Client: How can a minibinder grip a tautomerase surface where greasy side chains lie among polar groups and exposed backbone?

The target is MPITLTIPEGLLSDEAQADAFAGLTDALLEVSGLTGNPFMTANVVGSIHNLPKGHVLAAGKPVDAAFIELKLPMVALTTPEAKRAFLEKATDIIEKAAGGRLKREHIWSNIVYAPEGGWGIAGESYSNADLGQAIAASAAA

The starting binder is NYVERLKQIVKNNKEAADDLQKKVDELEKQGGGDPELIAEIKNLIEAMKILIEVQLAAAKKIEEDAEKAQQ

The two are predicted to dock like this:
Amino acid sequence: MPITLTIPEGLLSDEAQADAFAGLTDALLEVSGLTGNPFMTANVVGSIHNLPKGHVLAAGKPVDAAFIELKLPMVALTTPEAKRAFLEKATDIIEKAAGGRLKREHIWSNIVYAPEGGWGIAGESYSNADLGQAIAASAAA
Amino acid sequence: NYVERLKQIVKNNKEAADDLQKKVDELEKQGGGDPELIAEIKNLIEAMKILIEVQLAAAKKIEEDAEKAQQ
Repeated sequence: MPITLTIPEGLLSDEAQADAFAGLTDALLEVSGLTGNPFMTANVVGSIHNLPKGHVLAAGKPVDAAFIELKLPMVALTTPEAKRAFLEKATDIIEKAAGGRLKREHIWSNIVYAPEGGWGIAGESYSNADLGQAIAASAAA
Repeated sequence: NYVERLKQIVKNNKEAADDLQKKVDELEKQGGGDPELIAEIKNLIEAMKILIEVQLAAAKKIEEDAEKAQQ
């Protein structure tokens, strides 16, 4: 489940970025109701993108902003309540990490869903059923 | 309370799975749905039910561990 955090270069220290991403990971696991699940924990992944000054934009102009993108299989965060909970927590985490350097209005977030069969791990395609079974099997271990 | 949040997640997911099942049943009754799409949605419903069981088992284990700690 890739999480992408995009920020302008220099906005967050390396430590603040690492802490924010760890927080986003924990928020996804908590909102999913799968905290401590071995398969889920191992497969919440992502990247932090520091873009050159002037390459983070709002209304066509350079701005201090953050973008949070979560990619999910269809079986994950299926309810409006779960989606809302993640987006709110993710925004709170980035706002806190920025230490007053970001307006909350300049933190954008979205969830992007892969279609059935469009989820690859280690070169294998996982259906929603395959993902559910892998999550369940790892809980039993 | 994490157990209460898990139970709320389960309740919401059960309602979503039930609603999706009702929509599929209506499509099949009318005979108007794409069979391949219907099969994919049924597989999604089954995967949702599997996750609900994992979440319920996690809530039960937390309650059992708390009960043992009181003894």

Consultant: It has to cover the nonpolar parts without leaving polar groups buried and unpaired. Every structure and outcome here is a model's prediction, not a laboratory measurement.

Client: The first candidate is Gln55Lys, in binder helix 2. The glutamine hydrogen-bonds to the backbone of target Ser32 and rests against Gly33.

Consultant: Computed binding goes up, making this the incumbent. Lysine keeps the hydrogen bond and reaches target Leu34, while binder Leu51 gains target Gly132. Its long hydrocarbon stem probably suits that leucine.

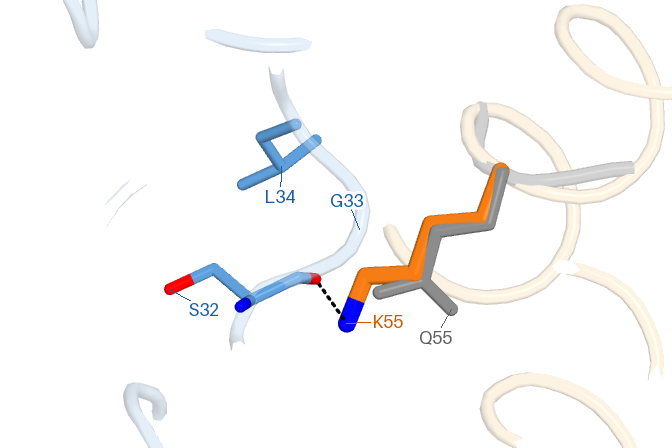
Gln55Lys near target Ser32, Gly33 and Leu34, with the old side chain gray, the new one orange and the target blue. In every panel, a dashed line is a polar contact in that particular model; the text goes by what most predictions agree on, which may be fewer bonds.

Client: What about Leu44Gln? This helix 2 leucine lies against target Met74, Val75 and Asn128.

Consultant: It is predicted to destabilize the complex greatly. Glutamine hydrogen-bonds to the Met74 backbone but loses Val75 and Asn128, apparently a poor exchange for nonpolar packing.

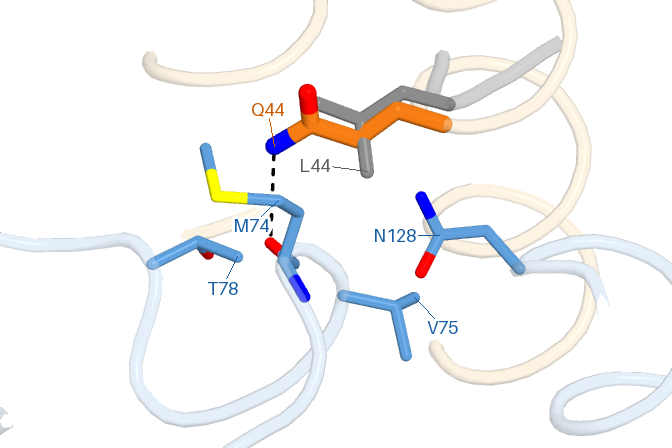
Leu44Gln with target Met74, Val75, Thr78 and Asn128.

Client: And Leu6Ala, in helix 1, where leucine covers target Gly33?

Consultant: The calculation strongly disfavors it. Alanine makes no lasting contact, and binder Ile50 loses target Gly132. Glycine has no side chain to offer, so the binder probably must supply the bulk.

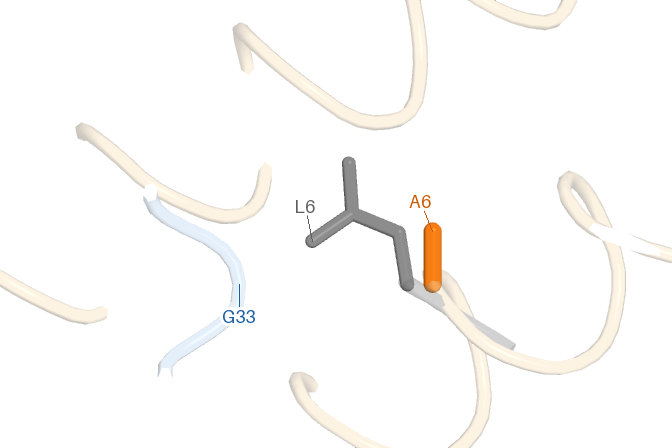
Leu6Ala beside target Gly33.

Client: Next is Leu51Phe, in helix 2. The leucine meets target Val75, Gly132 and Ile135.

Consultant: That is far inferior by the score. The model cannot place the binder reliably; perhaps a rigid ring is too bulky here.

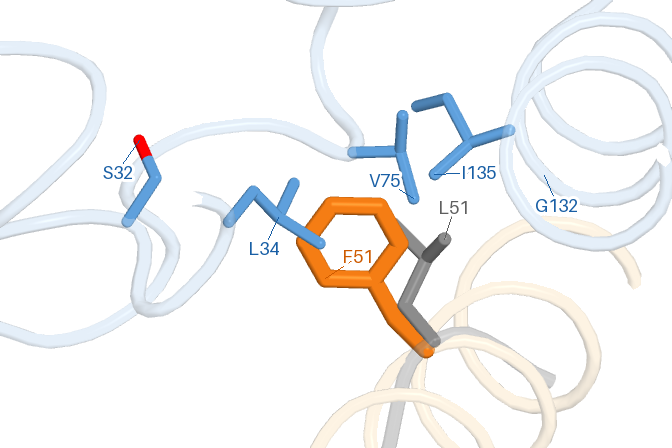
Leu51Phe laid onto the earlier pose, with target Ser32, Leu34, Val75, Gly132 and Ile135.

Client: How does Leu44Tyr fare, replacing the leucine against target Met74, Val75 and Asn128?

Consultant: Computed binding goes down. Tyrosine keeps those neighbors and hydrogen-bonds to the Met74 backbone, but binder Met48 loses target Thr78. The ring may disturb nearby packing.

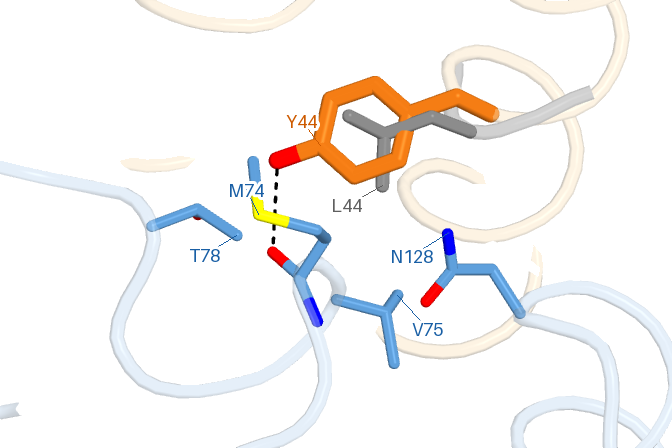
Leu44Tyr with target Met74, Val75, Thr78 and Asn128.

Client: Suppose Ile9Met joins Leu51Ile? Ile9, in helix 1, grazes target Glu30 through Gly33; Leu51 contacts Val75, Gly132 and Ile135.

Consultant: The pair is predicted to be neutral, so the incumbent stays. Methionine settles against target Val31 and Gly33, and isoleucine keeps leucine's partners while adding Leu34. A similarly sized aliphatic residue seems tolerable at 51, though the edits could offset each other.

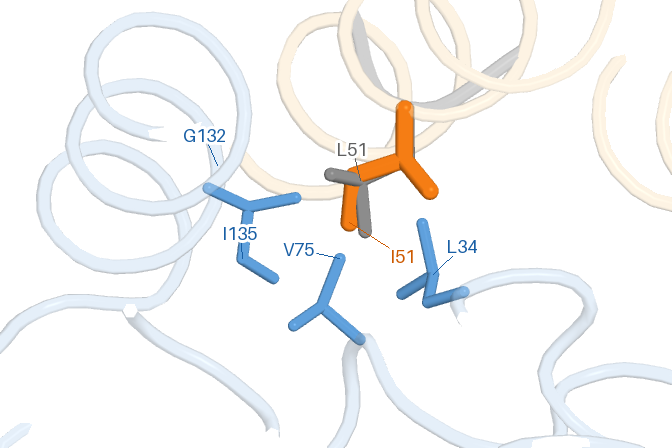
Leu51Ile with target Leu34, Val75, Gly132 and Ile135.

Client: What if Leu51Ser puts a hydroxyl where leucine meets target Val75, Gly132 and Ile135?

Consultant: It is predicted to be highly deleterious, and no dependable binding arrangement emerges. Serine is presumably too small and polar to cover this patch.

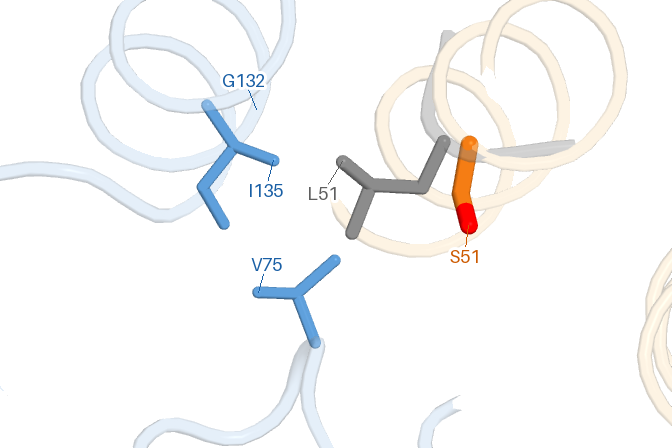
Leu51Ser laid onto the earlier pose, with target Val75, Gly132 and Ile135.

Client: Consider Ile9Tyr with Leu51Asn. Ile9 skims target Glu30 through Gly33, and Leu51 sits against Val75, Gly132 and Ile135.

Consultant: Computed binding drops sharply, and the binder's placement becomes uncertain. An amide on a greasy patch is a plausible cause, but the tyrosine may contribute.

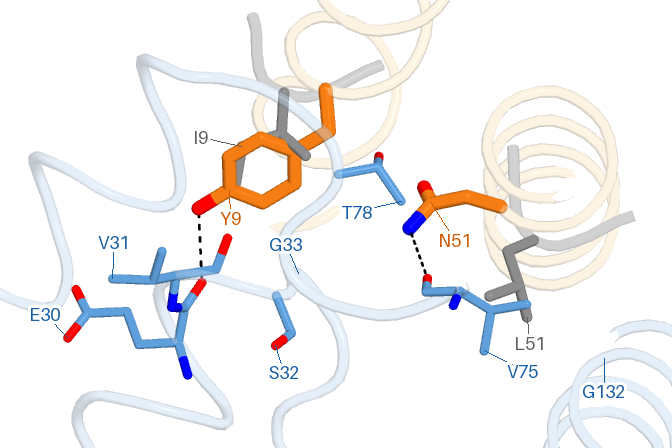
Ile9Tyr and Leu51Asn with target Glu30 through Gly33, Val75, Thr78 and Gly132.

Client: And Asn13Asp? This helix 1 asparagine just brushes target Thr78 and Thr79.

Consultant: The calculation favors it, and it joins Lys55 in the incumbent. Aspartate stays equally peripheral to those threonines, so the contacts don't explain the gain.

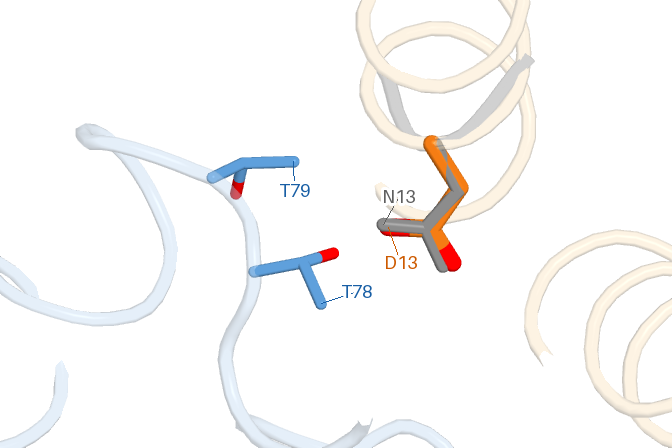
Asn13Asp near target Thr78 and Thr79.

Client: Now Ala16Tyr with Leu51Tyr. Ala16, in helix 1, grazes target Thr79; Leu51 now contacts Gly132 and Ile135.

Consultant: Together they are predicted to destabilize the complex severely. Tyr16 meets target Thr78, Thr79 and Pro80, Tyr51 adds Val75 and Leu131, and binder Val54 gains Ile135. However, binder Glu40 loses target Glu116, and Leu44 loses Asn128. Either ring might shift the binder's seating.

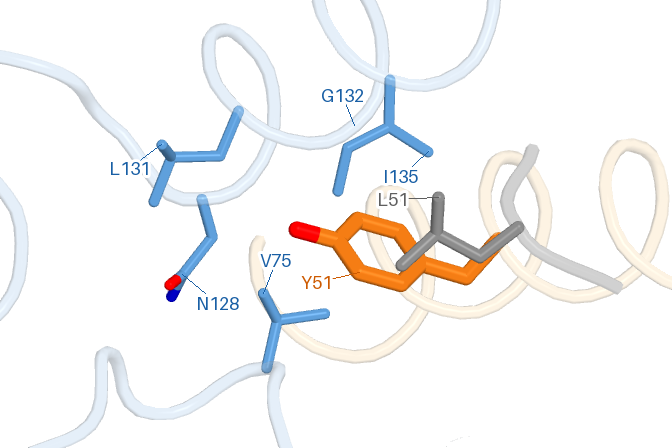
Leu51Tyr with target Val75, Asn128, Leu131, Gly132 and Ile135.

Client: What about Asn12Gln with Leu44His? Asn12, in helix 1, touches target Glu81, while Leu44 covers Met74, Val75 and Asn128.

Consultant: This candidate is inferior by the score. Gln12 keeps Glu81. Histidine hydrogen-bonds to Thr78 and the Met74 backbone but gives up Asn128. That fits a preference for leucine at 44, although the edits aren't separated.

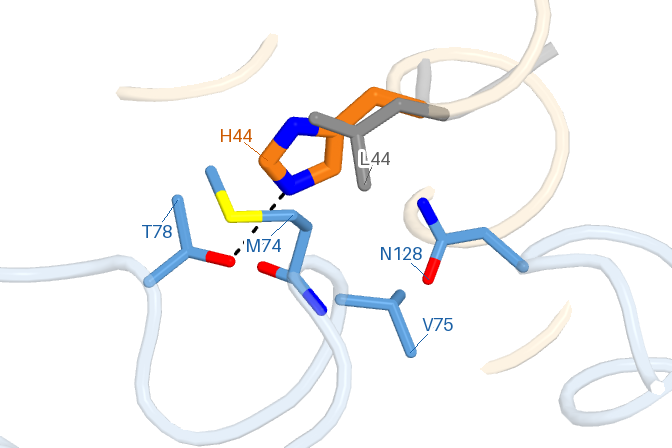
Leu44His with target Met74, Val75, Thr78 and Asn128.

Client: And Tyr2Asp with Leu51Tyr? Tyr2, in helix 1, skims target Gly33, Leu34 and Thr35; Leu51 meets Gly132 and Ile135.

Consultant: Computed binding falls steeply. Asp2 has no stable partner, and binder Asn12 loses target Glu81, even as Tyr51 adds Leu34, Val75 and Leu131 and binder Val54 gains Ile135. Tyr51 is never tested alone, but every ring tried there accompanies a large predicted loss, suggesting crowding.

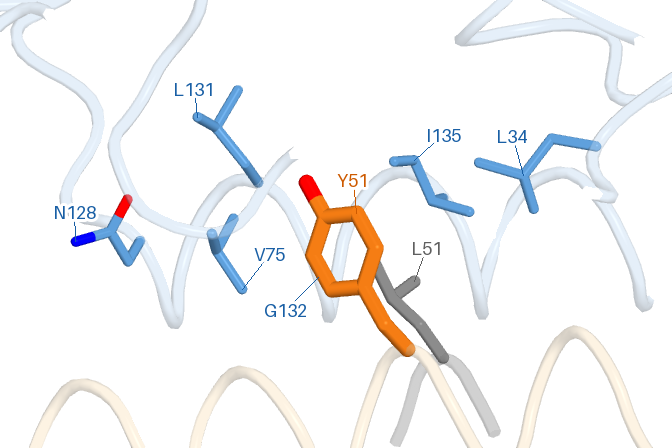
Leu51Tyr with target Leu34, Val75, Asn128, Leu131, Gly132 and Ile135.

Client: Then take Tyr2Arg with Ala47Gly. Tyr2 grazes target Gly33 through Thr35, and Ala47, in helix 2, rests on Val75 and Asn128.

Consultant: The pair is predicted to be beneficial, and both enter the incumbent. Arg2 only brushes target Thr35, and Gly47 lightly meets Val75, Asn128, Ala129 and Gly132. Binder Glu46 gains target Ala129, and Leu51 regains Val75. Removing a methyl may let the helix sit closer, but neither edit can take sole credit.

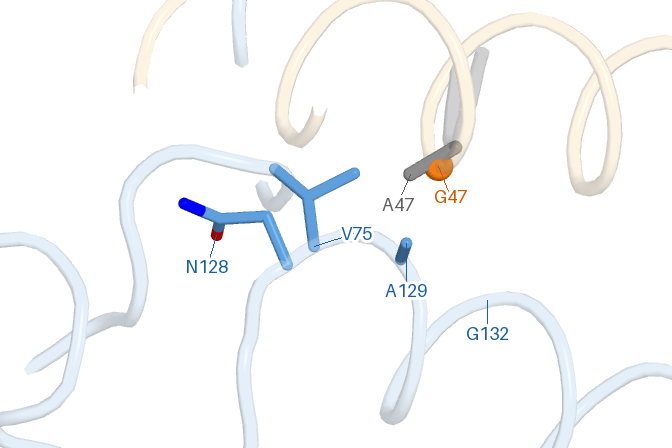
Ala47Gly with target Val75, Asn128, Ala129 and Gly132.

Client: What does the reversal Lys55Gln do now? Lysine bonds to the target's Ser32 backbone and lies along Leu34.

Consultant: The calculation disfavors it. Glutamine keeps the hydrogen bond but trades Leu34 for Gly33. Binder Val54 picks up Leu34, while Asn12 loses target Thr79. Lysine's advantage probably comes from its stem or charge.

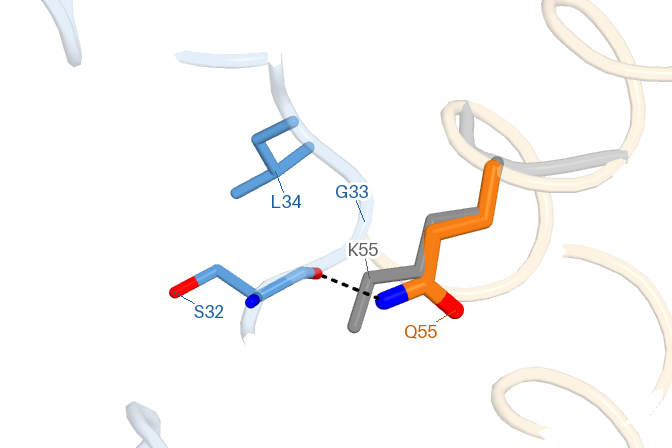
Lys55Gln with target Ser32, Gly33 and Leu34.

Client: And Glu15Gln, at a helix 1 position with no persistent target contact?

Consultant: Computed binding is essentially unchanged, and the incumbent stands. Glutamine also stays clear of the target, so this charge seems to matter little.

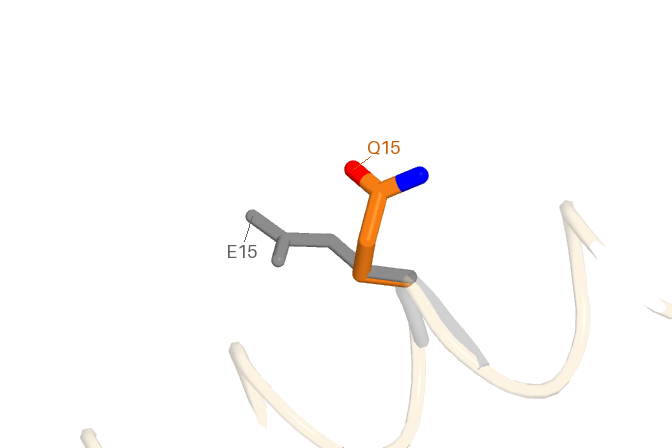
Glu15Gln, with no target residue close enough to draw.

Client: How about Lys55Ala, shortening the side chain that reaches target Ser32 and Leu34?

Consultant: It is predicted to be strongly deleterious. Alanine loses both and merely grazes Gly33. Binder Asn43 gains target Glu116, but Asn12 loses Thr79 and Glu81. Since glutamine costs less, reach and backbone hydrogen bonding probably matter.

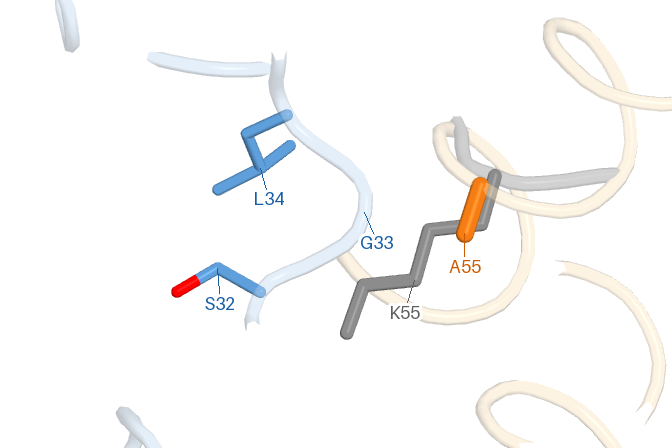
Lys55Ala with target Ser32, Gly33 and Leu34.

Client: Which design comes out best overall?

Consultant: The one carrying Tyr2Arg, Asn13Asp, Ala47Gly and Gln55Lys. It is far superior to the start by the score, with a confidently predicted interface.

Its sequence is NRVERLKQIVKNDKEAADDLQKKVDELEKQGGGDPELIAEIKNLIEGMKILIEVKLAAAKKIEEDAEKAQQ

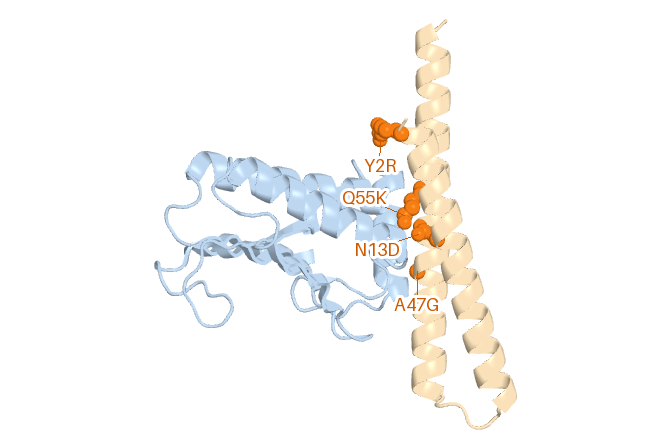
The final complex, target pale blue and binder pale orange, with side chains that differ from the start as orange spheres.

Client: So what does this target want from a binder?

Consultant: The predictions favor medium-sized aliphatic side chains on helix 2: Leu44 against target Met74, Val75 and Asn128, and Leu51, or perhaps isoleucine, against Val75, Gly132 and Ile135. At the target's Ser32 to Leu34 stretch, they favor Leu6 over Gly33 and a long donor, Lys55, bonding to the Ser32 backbone.

Binder Arg5 forms a salt bridge with target Glu30, and Met48, Ile50 and Val54 extend the packing, though none is varied. Asp13 is favored for unclear reasons, and Gly47 and Arg2 only as a pair. The calculations argue against polar or aromatic replacements at 44 and 51, even ones that add contacts, and against trimming 6 or 55 to alanine.